Scientist: A lone tryptophan sits among the leucines and prolines of this site on an MJ0042 family finger-like domain-containing protein from Micromonosporaceae.

The target sequence is MPPDMRLRCTVCGQDYLAPYRNTVNGERFLLCAECDSVWLPGDDTSRPSGHSLSTVFAGHQFRPDEGDWDLIEPVPDGG

The starting nanobody, numbered sequentially rather than by an antibody scheme, is QVQLQESGGGLVQAGGSLRLSCAASGNTFGINAEGWYRQAPGKERELVAGIYDGIFTYYADSVKGRFTISRDNAKNTVYLQMNSLKPEDTAVYYCAVLRLRGRSMDDTDIYWGQGTQVTVSS

Here is the predicted structure of the unmutated complex.
């Protein structure tokens, strides 16, 4: 079996990273959906992240009933 | 059905450079991760470099600083620029592509190229 090209989360080890977009500012990132760890462009994905969804949105003024996950969307294709 | 066409392999002297190309065709909608594996005789296939969403990159420690992966979105083509080549880089290089979704994907289809030989002589 060839090795898996997917990037395993180096923080929790429970999931693989997938691309998302910050809908507030348009920036893309890789996310572990299990532990909410975030890798920004230029981050070394083989090392644990220093970012999370909460740190990405730390300065954001949330609406009632709004959470971090409401402000991101998956990037479904590379076209 | 995704077809991958690798090119750019060959024989090169140590210290030299090669550029591998992998052109994807067929049902390529949703492909957003591309990479290069290599397999040397008697060794297991290893991931050498990957590019994810066109902007996030991974490199094996053995090639960091010497190899660069890049993608041309208009041509559906991924490249591996290999500089400062060493005899230990000798291997068959395989292109692979897949679709990463916004959630964990347990059943991901990976599409493989046929492989291209790279031989680095001393």
């Amino acid at each position: 079996m060839p090795p898996d090209m997917r990037l395993r989360c180096t923080v929790c080890g429970q999931d693989y990273l997938a691309p998302y977009r910050n809908t507030v500012n348009g920036e893309r990132f890789l996310l572990c959906a299990e532990c909410d760890s975030v890798w920004l462009p230029g981050d070394d994905t083989s090392r644990p992240s220093g970012h999370s969804l909460s740190t990405v949105f730390a300065g954001h003024q949330f609406r009632p009933d709004e959470g971090d996950w409401d402000l991101i969307e998956p990037v479904p294709d590379g076209g | 059905q995704v077809q991958l066409q690798e090119s750019g392999g060959g024989l090169v002297q140590a210290g030299g450079s090669l550029r591998l190309s992998c052109a994807a065709s067929g049902n390529t909608f949703g492909i957003n991760a591309e990479g290069w594996y290599r397999q040397a005789p008697g060794k297991e296939r290893e991931l050498v470099a990957g590019i994810y969403d066109g902007i996030f990159t991974y490199y094996a420690d053995s090639v960091k600083g010497r190899f660069t992966i890049s993608r041309d979105n208009a041509k559906n083509t991924v490249y591996l620029q290999m500089n400062s080549l060493k005899p230990e880089d000798t291997a068959v290089y395989y292109c692979a592509v897949l679709r990463l979704r916004g959630r964990s994907m347990d059943d991901t289809d990976i599409y493989w190229g046929q492989g291209t030989q790279v031989t680095v002589s001393s």

How do they meet?

Colleague: The nanobody's CDR2 lies against target M5, L7, P19 and L30, near that tryptophan, W39, while framework and CDR3 residues also surround M5. Every structure and outcome here is computed, and none has experimental support.

Scientist: The first round is T108->N in CDR3, where the threonine has no steady contact. What happens?

Colleague: Predicted affinity is essentially unchanged, so the baseline stays. The asparagine only grazes target R6.

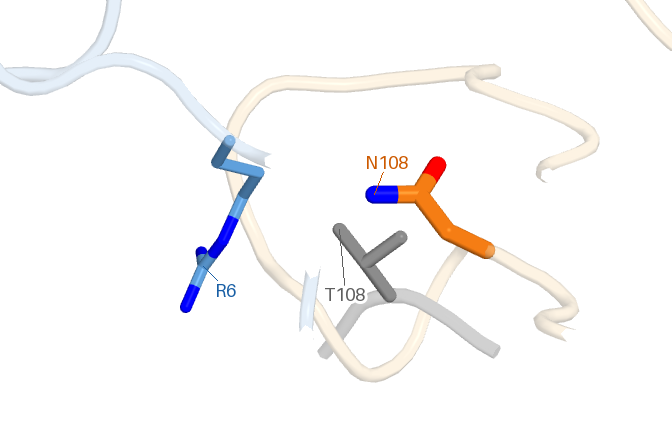
T108->N beside target R6, with the old side chain gray, the new one orange and target residues blue. Only one of the repeated predictions is pictured each time, with dashes for its possible hydrogen bonds; some don't hold up in repeat predictions, and the text doesn't count them.

Scientist: And M105->V, also in CDR3? The methionine just brushes target R6.

Colleague: It ties by the score and is not kept. Valine makes no lasting contact, but there is probably little to lose.

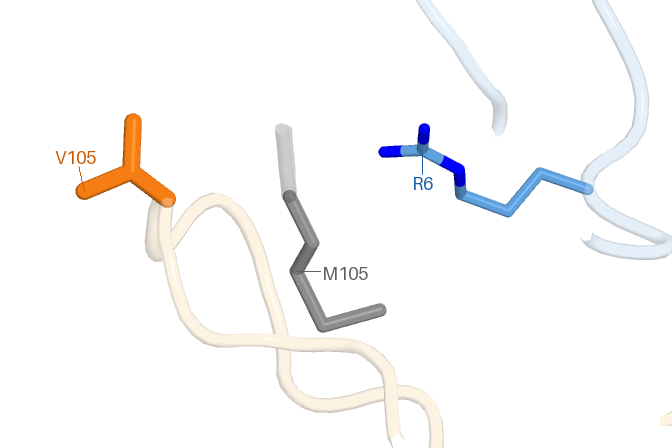
M105->V near target R6.

Scientist: Next come A33->L, F56->E, T57->V and L100->F together. On the target, A33 grazes M5, F56 lies against R28, F29, L30, L40 and P41, T57 brushes T45, and L100 meets P19.

Colleague: The set is expected to reduce affinity sharply, leaving no reliable binding position. A charge in place of F56 may suit that greasy patch poorly, but the changes cannot be separated.

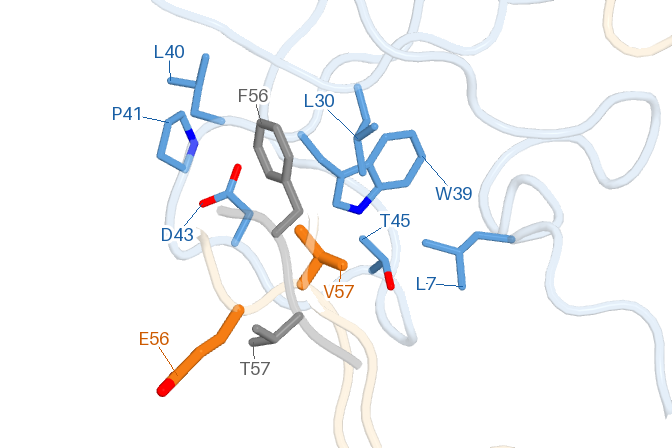
F56->E and T57->V with target L30, W39, L40, P41 and T45.

Scientist: What about D53->L in CDR2? The aspartate rests on target P19 and forms a salt bridge with R28.

Colleague: That is expected to enhance affinity, and it becomes the baseline. Leucine contacts target P19 and L30, and its backbone hydrogen-bonds to R28. Binder F56 now reaches W39 and I55 meets P41, although the salt bridge from binder K64 to target D44 goes. Covering nonpolar surface seems worth more here than the charge pairs.

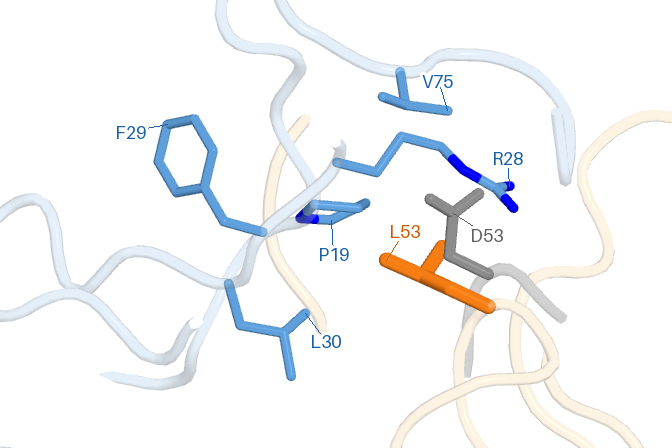
D53->L with target P19, R28 and L30.

Scientist: In CDR3, D106 leans on target Y16 and sits near the like charge of D15. How does D106->R fare?

Colleague: It is inferior by the score and is dropped. Arginine does form a salt bridge with D15, but neighboring binder M105 rearranges, gaining contacts with target R6 and Y16 while losing L7 and a backbone hydrogen bond to L17. That exchange may outweigh the new bridge.

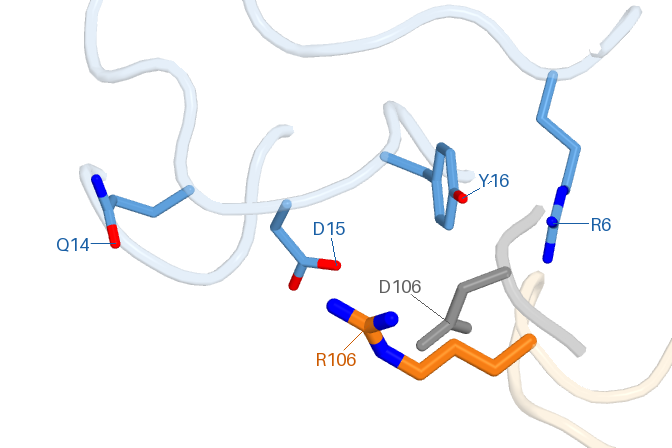
D106->R with target R6, D15 and Y16.

Scientist: Y52 in CDR2 touches target M5 and L7 and hydrogen-bonds to the M5 backbone. What does Y52->L do?

Colleague: A large reduction in affinity is expected, and no dependable complex emerges. Leucine lacks both the ring and the hydroxyl, which probably help hold that stretch of the target.

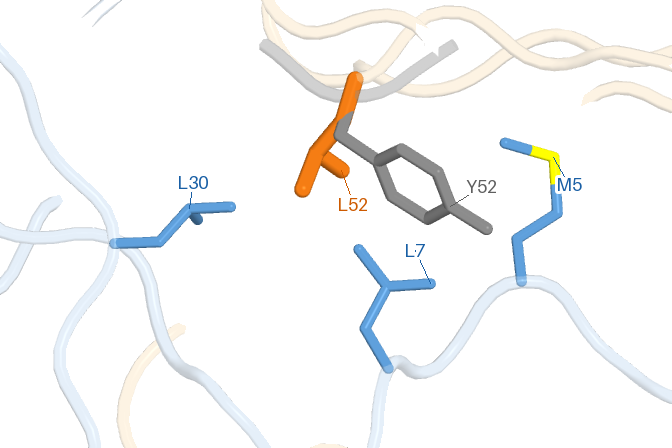
Y52->L with target M5, L7 and L30.

Scientist: Then G35->R, at a CDR1 glycine that only skims target M5?

Colleague: Far inferior by the score, with no settled placement. A long, charged side chain plausibly has no room where the methionine nestles.

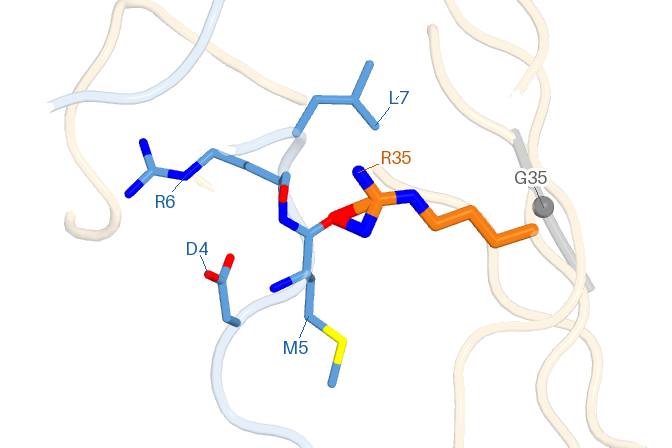
G35->R with target D4, M5, R6 and L7.

Scientist: Take F56->V alone. The ring now touches target F29, L30, W39, L40, P41 and T45.

Colleague: This is expected to reduce affinity greatly, and the binding position becomes uncertain. Valine is hydrophobic too, but presumably too small to span so broad a patch.

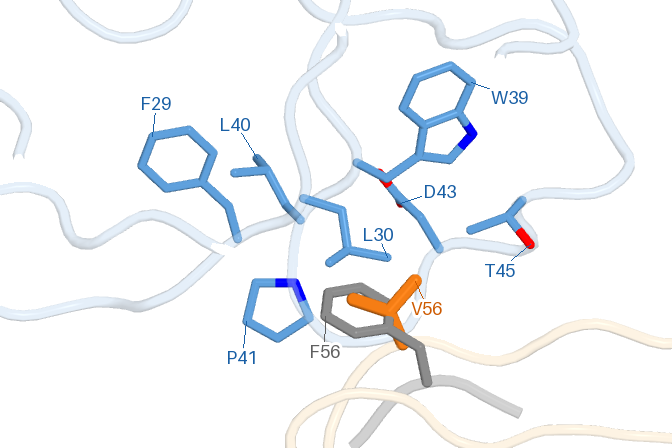
F56->V with target F29, L30, W39, L40, P41 and T45.

Scientist: G30 in CDR1 lightly touches the target's tail at P76, D77 and G78. What of G30->V?

Colleague: By the score it is much inferior, and no convincing complex forms. Those faint contacts don't explain it. The loop may rely on backbone angles that glycine adopts easily.

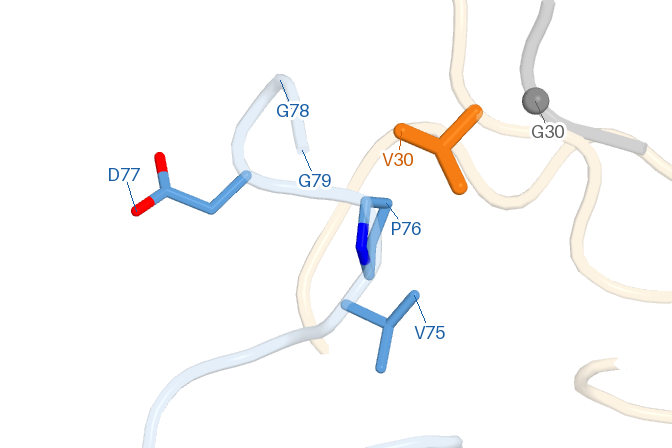
G30->V with target P76, D77 and G78.

Scientist: Nearby, N32 only grazes target P19 and G78. How about N32->Y?

Colleague: Superior by the score, so it joins L53 in the baseline. Tyrosine lies on target P19 and L30 and hydrogen-bonds to the L17 backbone, though binder Y37 loses its bond to M5. A nonpolar ring with a polar tip seems well matched to this spot.

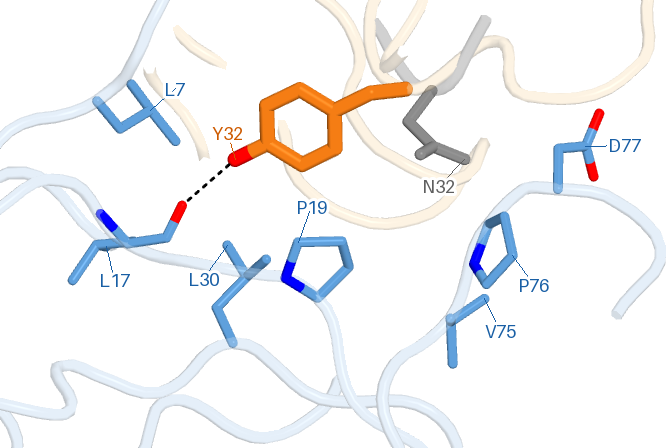
N32->Y with target L17, P19 and L30.

Scientist: On this baseline, D106 forms a salt bridge with target R6. What does D106->R do now?

Colleague: Expected affinity holds level, and the aspartate stays. Arginine bridges to target D15 and rests on Y16, apparently trading one charge pair for another. The same change can fare differently as its surroundings shift.

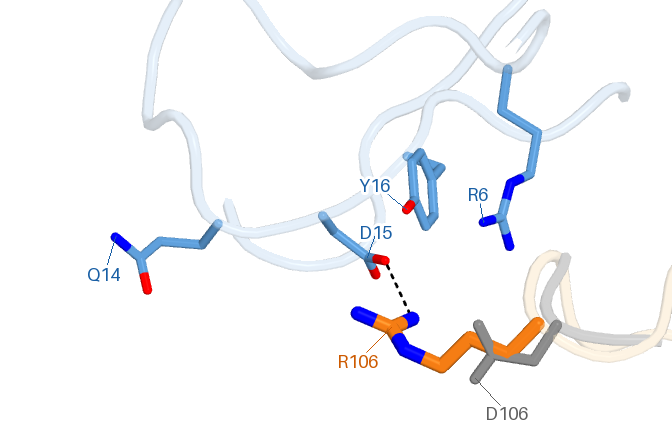
D106->R with target R6, Q14, D15 and Y16.

Scientist: Now G35->L, L53->F, F56->I and T57->R. On the target, G35 skims M5, L53 holds P19 and R28, F56 covers the W39 patch, and T57 brushes T45.

Colleague: Together they are expected to reduce affinity severely, with no trustworthy arrangement. Filling position 35 and shrinking 56 both echo earlier losses, but neither can be singled out.

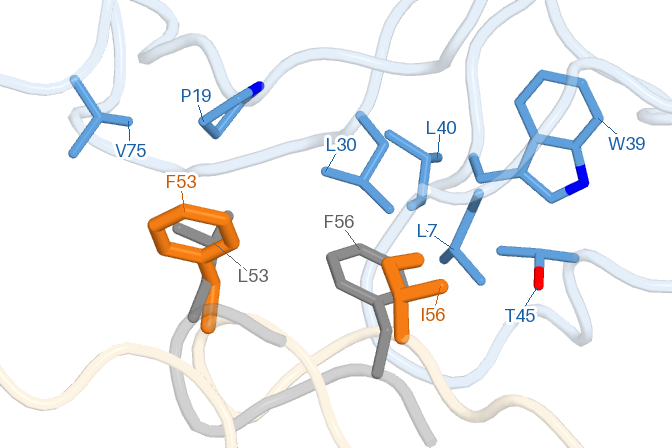
F56->I and L53->F with target P19, L30, W39 and L40.

Scientist: M105 now touches target R6, Y16 and A18, with its backbone hydrogen-bonded to R6. Does M105->V matter here?

Colleague: The score barely moves, and the baseline stands. Valine preserves all those contacts, suggesting that methionine's length is unnecessary.

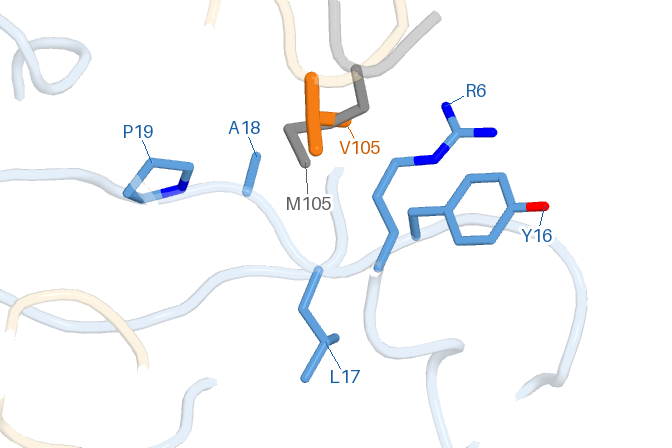
M105->V with target R6, Y16 and A18.

Scientist: Consider G30->W, Y32->N, L53->W and L100->N. G30 grazes target P76, and the others all meet P19, with Y32 also holding L17 and L30, and L53 holding R28.

Colleague: The combination is far inferior by the score, and the nanobody shifts position. W53 contacts target P19 and L30, but W30, N32 and N100 all turn to D77, and binder F56 loses W39. Thinning the cover over P19 may contribute, though no change is isolated.

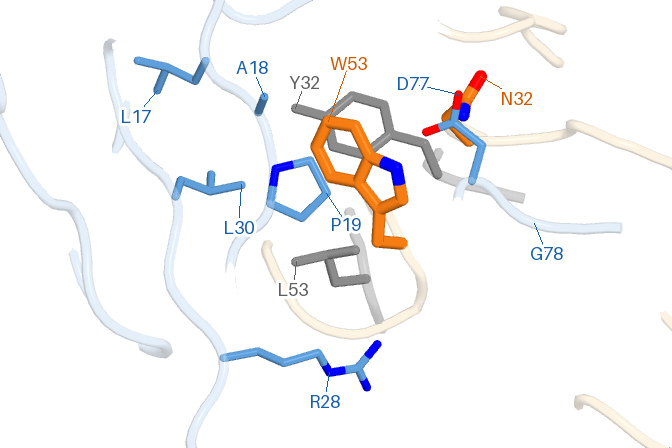
L53->W and Y32->N with target L17, P19, L30 and D77.

Scientist: And G30->F by itself, from that light touch on target P76?

Colleague: It is expected to reduce affinity, even though the ring lies along target P76, D77 and G78. Added contact doesn't account for that. As with valine, losing glycine's flexibility may be the cost.

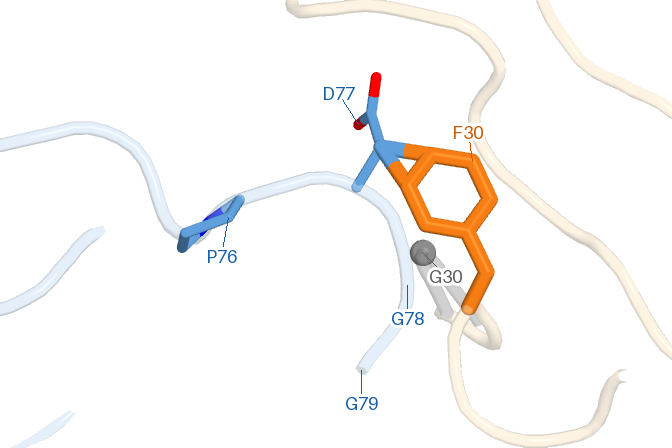
G30->F with target P76, D77 and G78.

Scientist: What about I31->P, Y32->V, F56->I and L98->E? I31 has no steady contact, while on the target Y32 holds L17, P19 and L30, F56 covers the W39 patch, and L98 touches M5.

Colleague: A steep reduction in affinity is predicted, without a credible complex. Removing aromatic rings, stiffening CDR1 or putting a charge beside M5 could each be responsible.

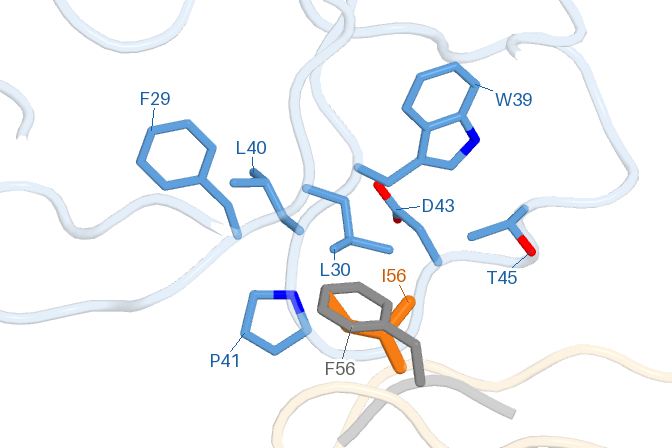
F56->I with target L30, W39, L40 and P41.

Scientist: The binder's own F29, in CDR1, rests on target P76. What comes of F29->Y?

Colleague: It is level by the score and is not adopted. Tyrosine contacts target D77 instead, and binder Y37 regains its bond to the M5 backbone. Either ring seems acceptable at this edge.

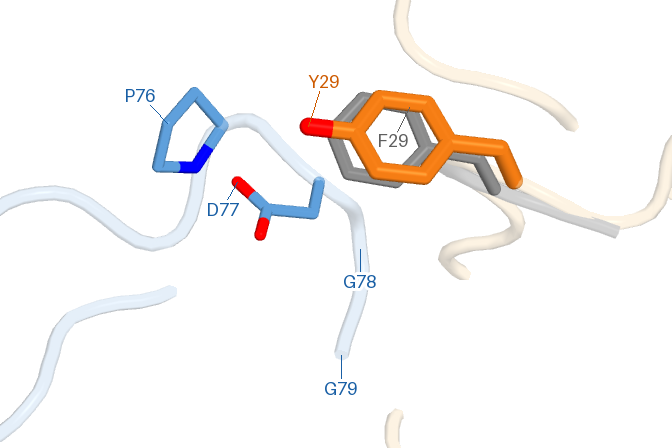
Binder F29->Y with target P76 and D77.

Scientist: This round combines Y58->I, M105->V, D106->R and T108->N. On the target, Y58 in CDR2 grazes L7, M105 holds R6, Y16 and A18, D106 pairs with R6, and T108 has no steady partner.

Colleague: The group is expected to enhance affinity, and all of it enters the baseline. I58 sits against target L7, and V105 keeps R6 and A18 but lacks the hydrogen bond. R106 bridges to D15 and rests on Y16, despite the like charge of R6, which N108 brushes. Closer packing on L7 may help, but I58 never appears alone. The other changes bring no gain singly, so the credit belongs to the combination.

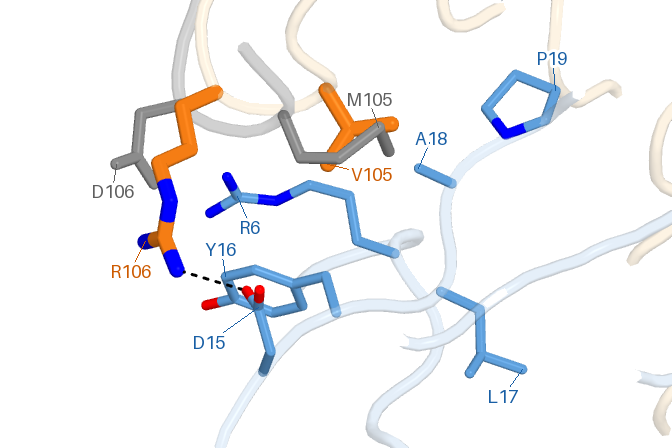
M105->V and D106->R with target R6, D15, Y16 and A18.

Scientist: And Y52->V? The tyrosine still touches target L7 and bonds to the M5 backbone.

Colleague: Inferior by the score, so tyrosine stays. Valine contacts target L7 and L30 but cannot make that hydrogen bond, and binder Y32 loses L30. As with leucine, nonpolar contact alone seems insufficient.

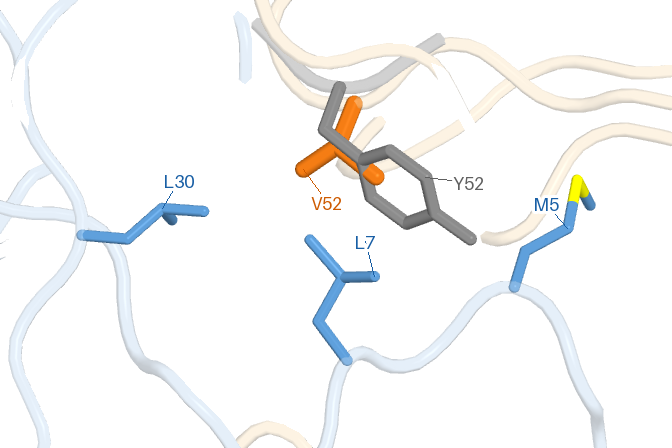
Y52->V with target M5, L7 and L30.

Scientist: Which design comes out best overall?

Colleague: The one carrying N32->Y, D53->L, Y58->I, M105->V, D106->R and T108->N. It is far superior to the start by the score, with a confidently predicted interface.

Its sequence is QVQLQESGGGLVQAGGSLRLSCAASGNTFGIYAEGWYRQAPGKERELVAGIYLGIFTIYADSVKGRFTISRDNAKNTVYLQMNSLKPEDTAVYYCAVLRLRGRSVRDNDIYWGQGTQVTVSS

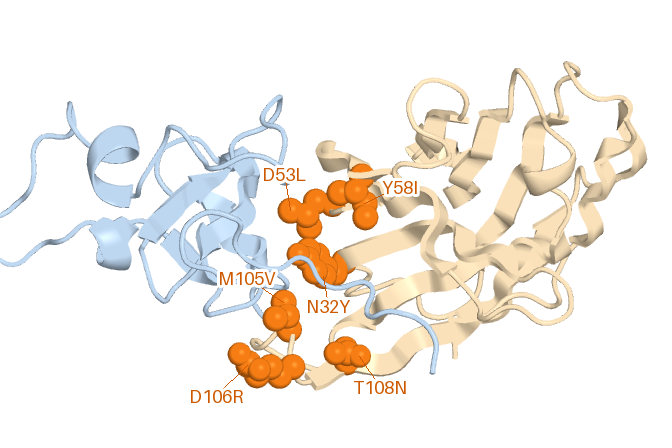
The final complex, with the target pale blue, the binder pale orange and side chains that differ from the start as orange spheres.

Scientist: So what does this target want from a binder?

Colleague: The predictions favor nonpolar coverage, supported by hydrogen bonds to the target's backbone. Binder position 56 calls for a broad ring like phenylalanine over the W39 patch. Tyrosine suits 52 and 32, reaching the backbones of target M5 and L17 respectively, and leucine is preferred to aspartate at 53, beside P19. The best design also surrounds target M5 with Y37, A96 and L98, covers L7 with I58, and meets P19 and P76 with L100.

The predictions argue against replacing the binder's G30, putting arginine at 35, or swapping the rings at 52 and 56 for smaller aliphatic side chains. Positions 29, 105 and 108 tolerate the modest changes tried. Charge at 106 depends on its surroundings, and a new salt bridge alone is no reason to expect higher affinity.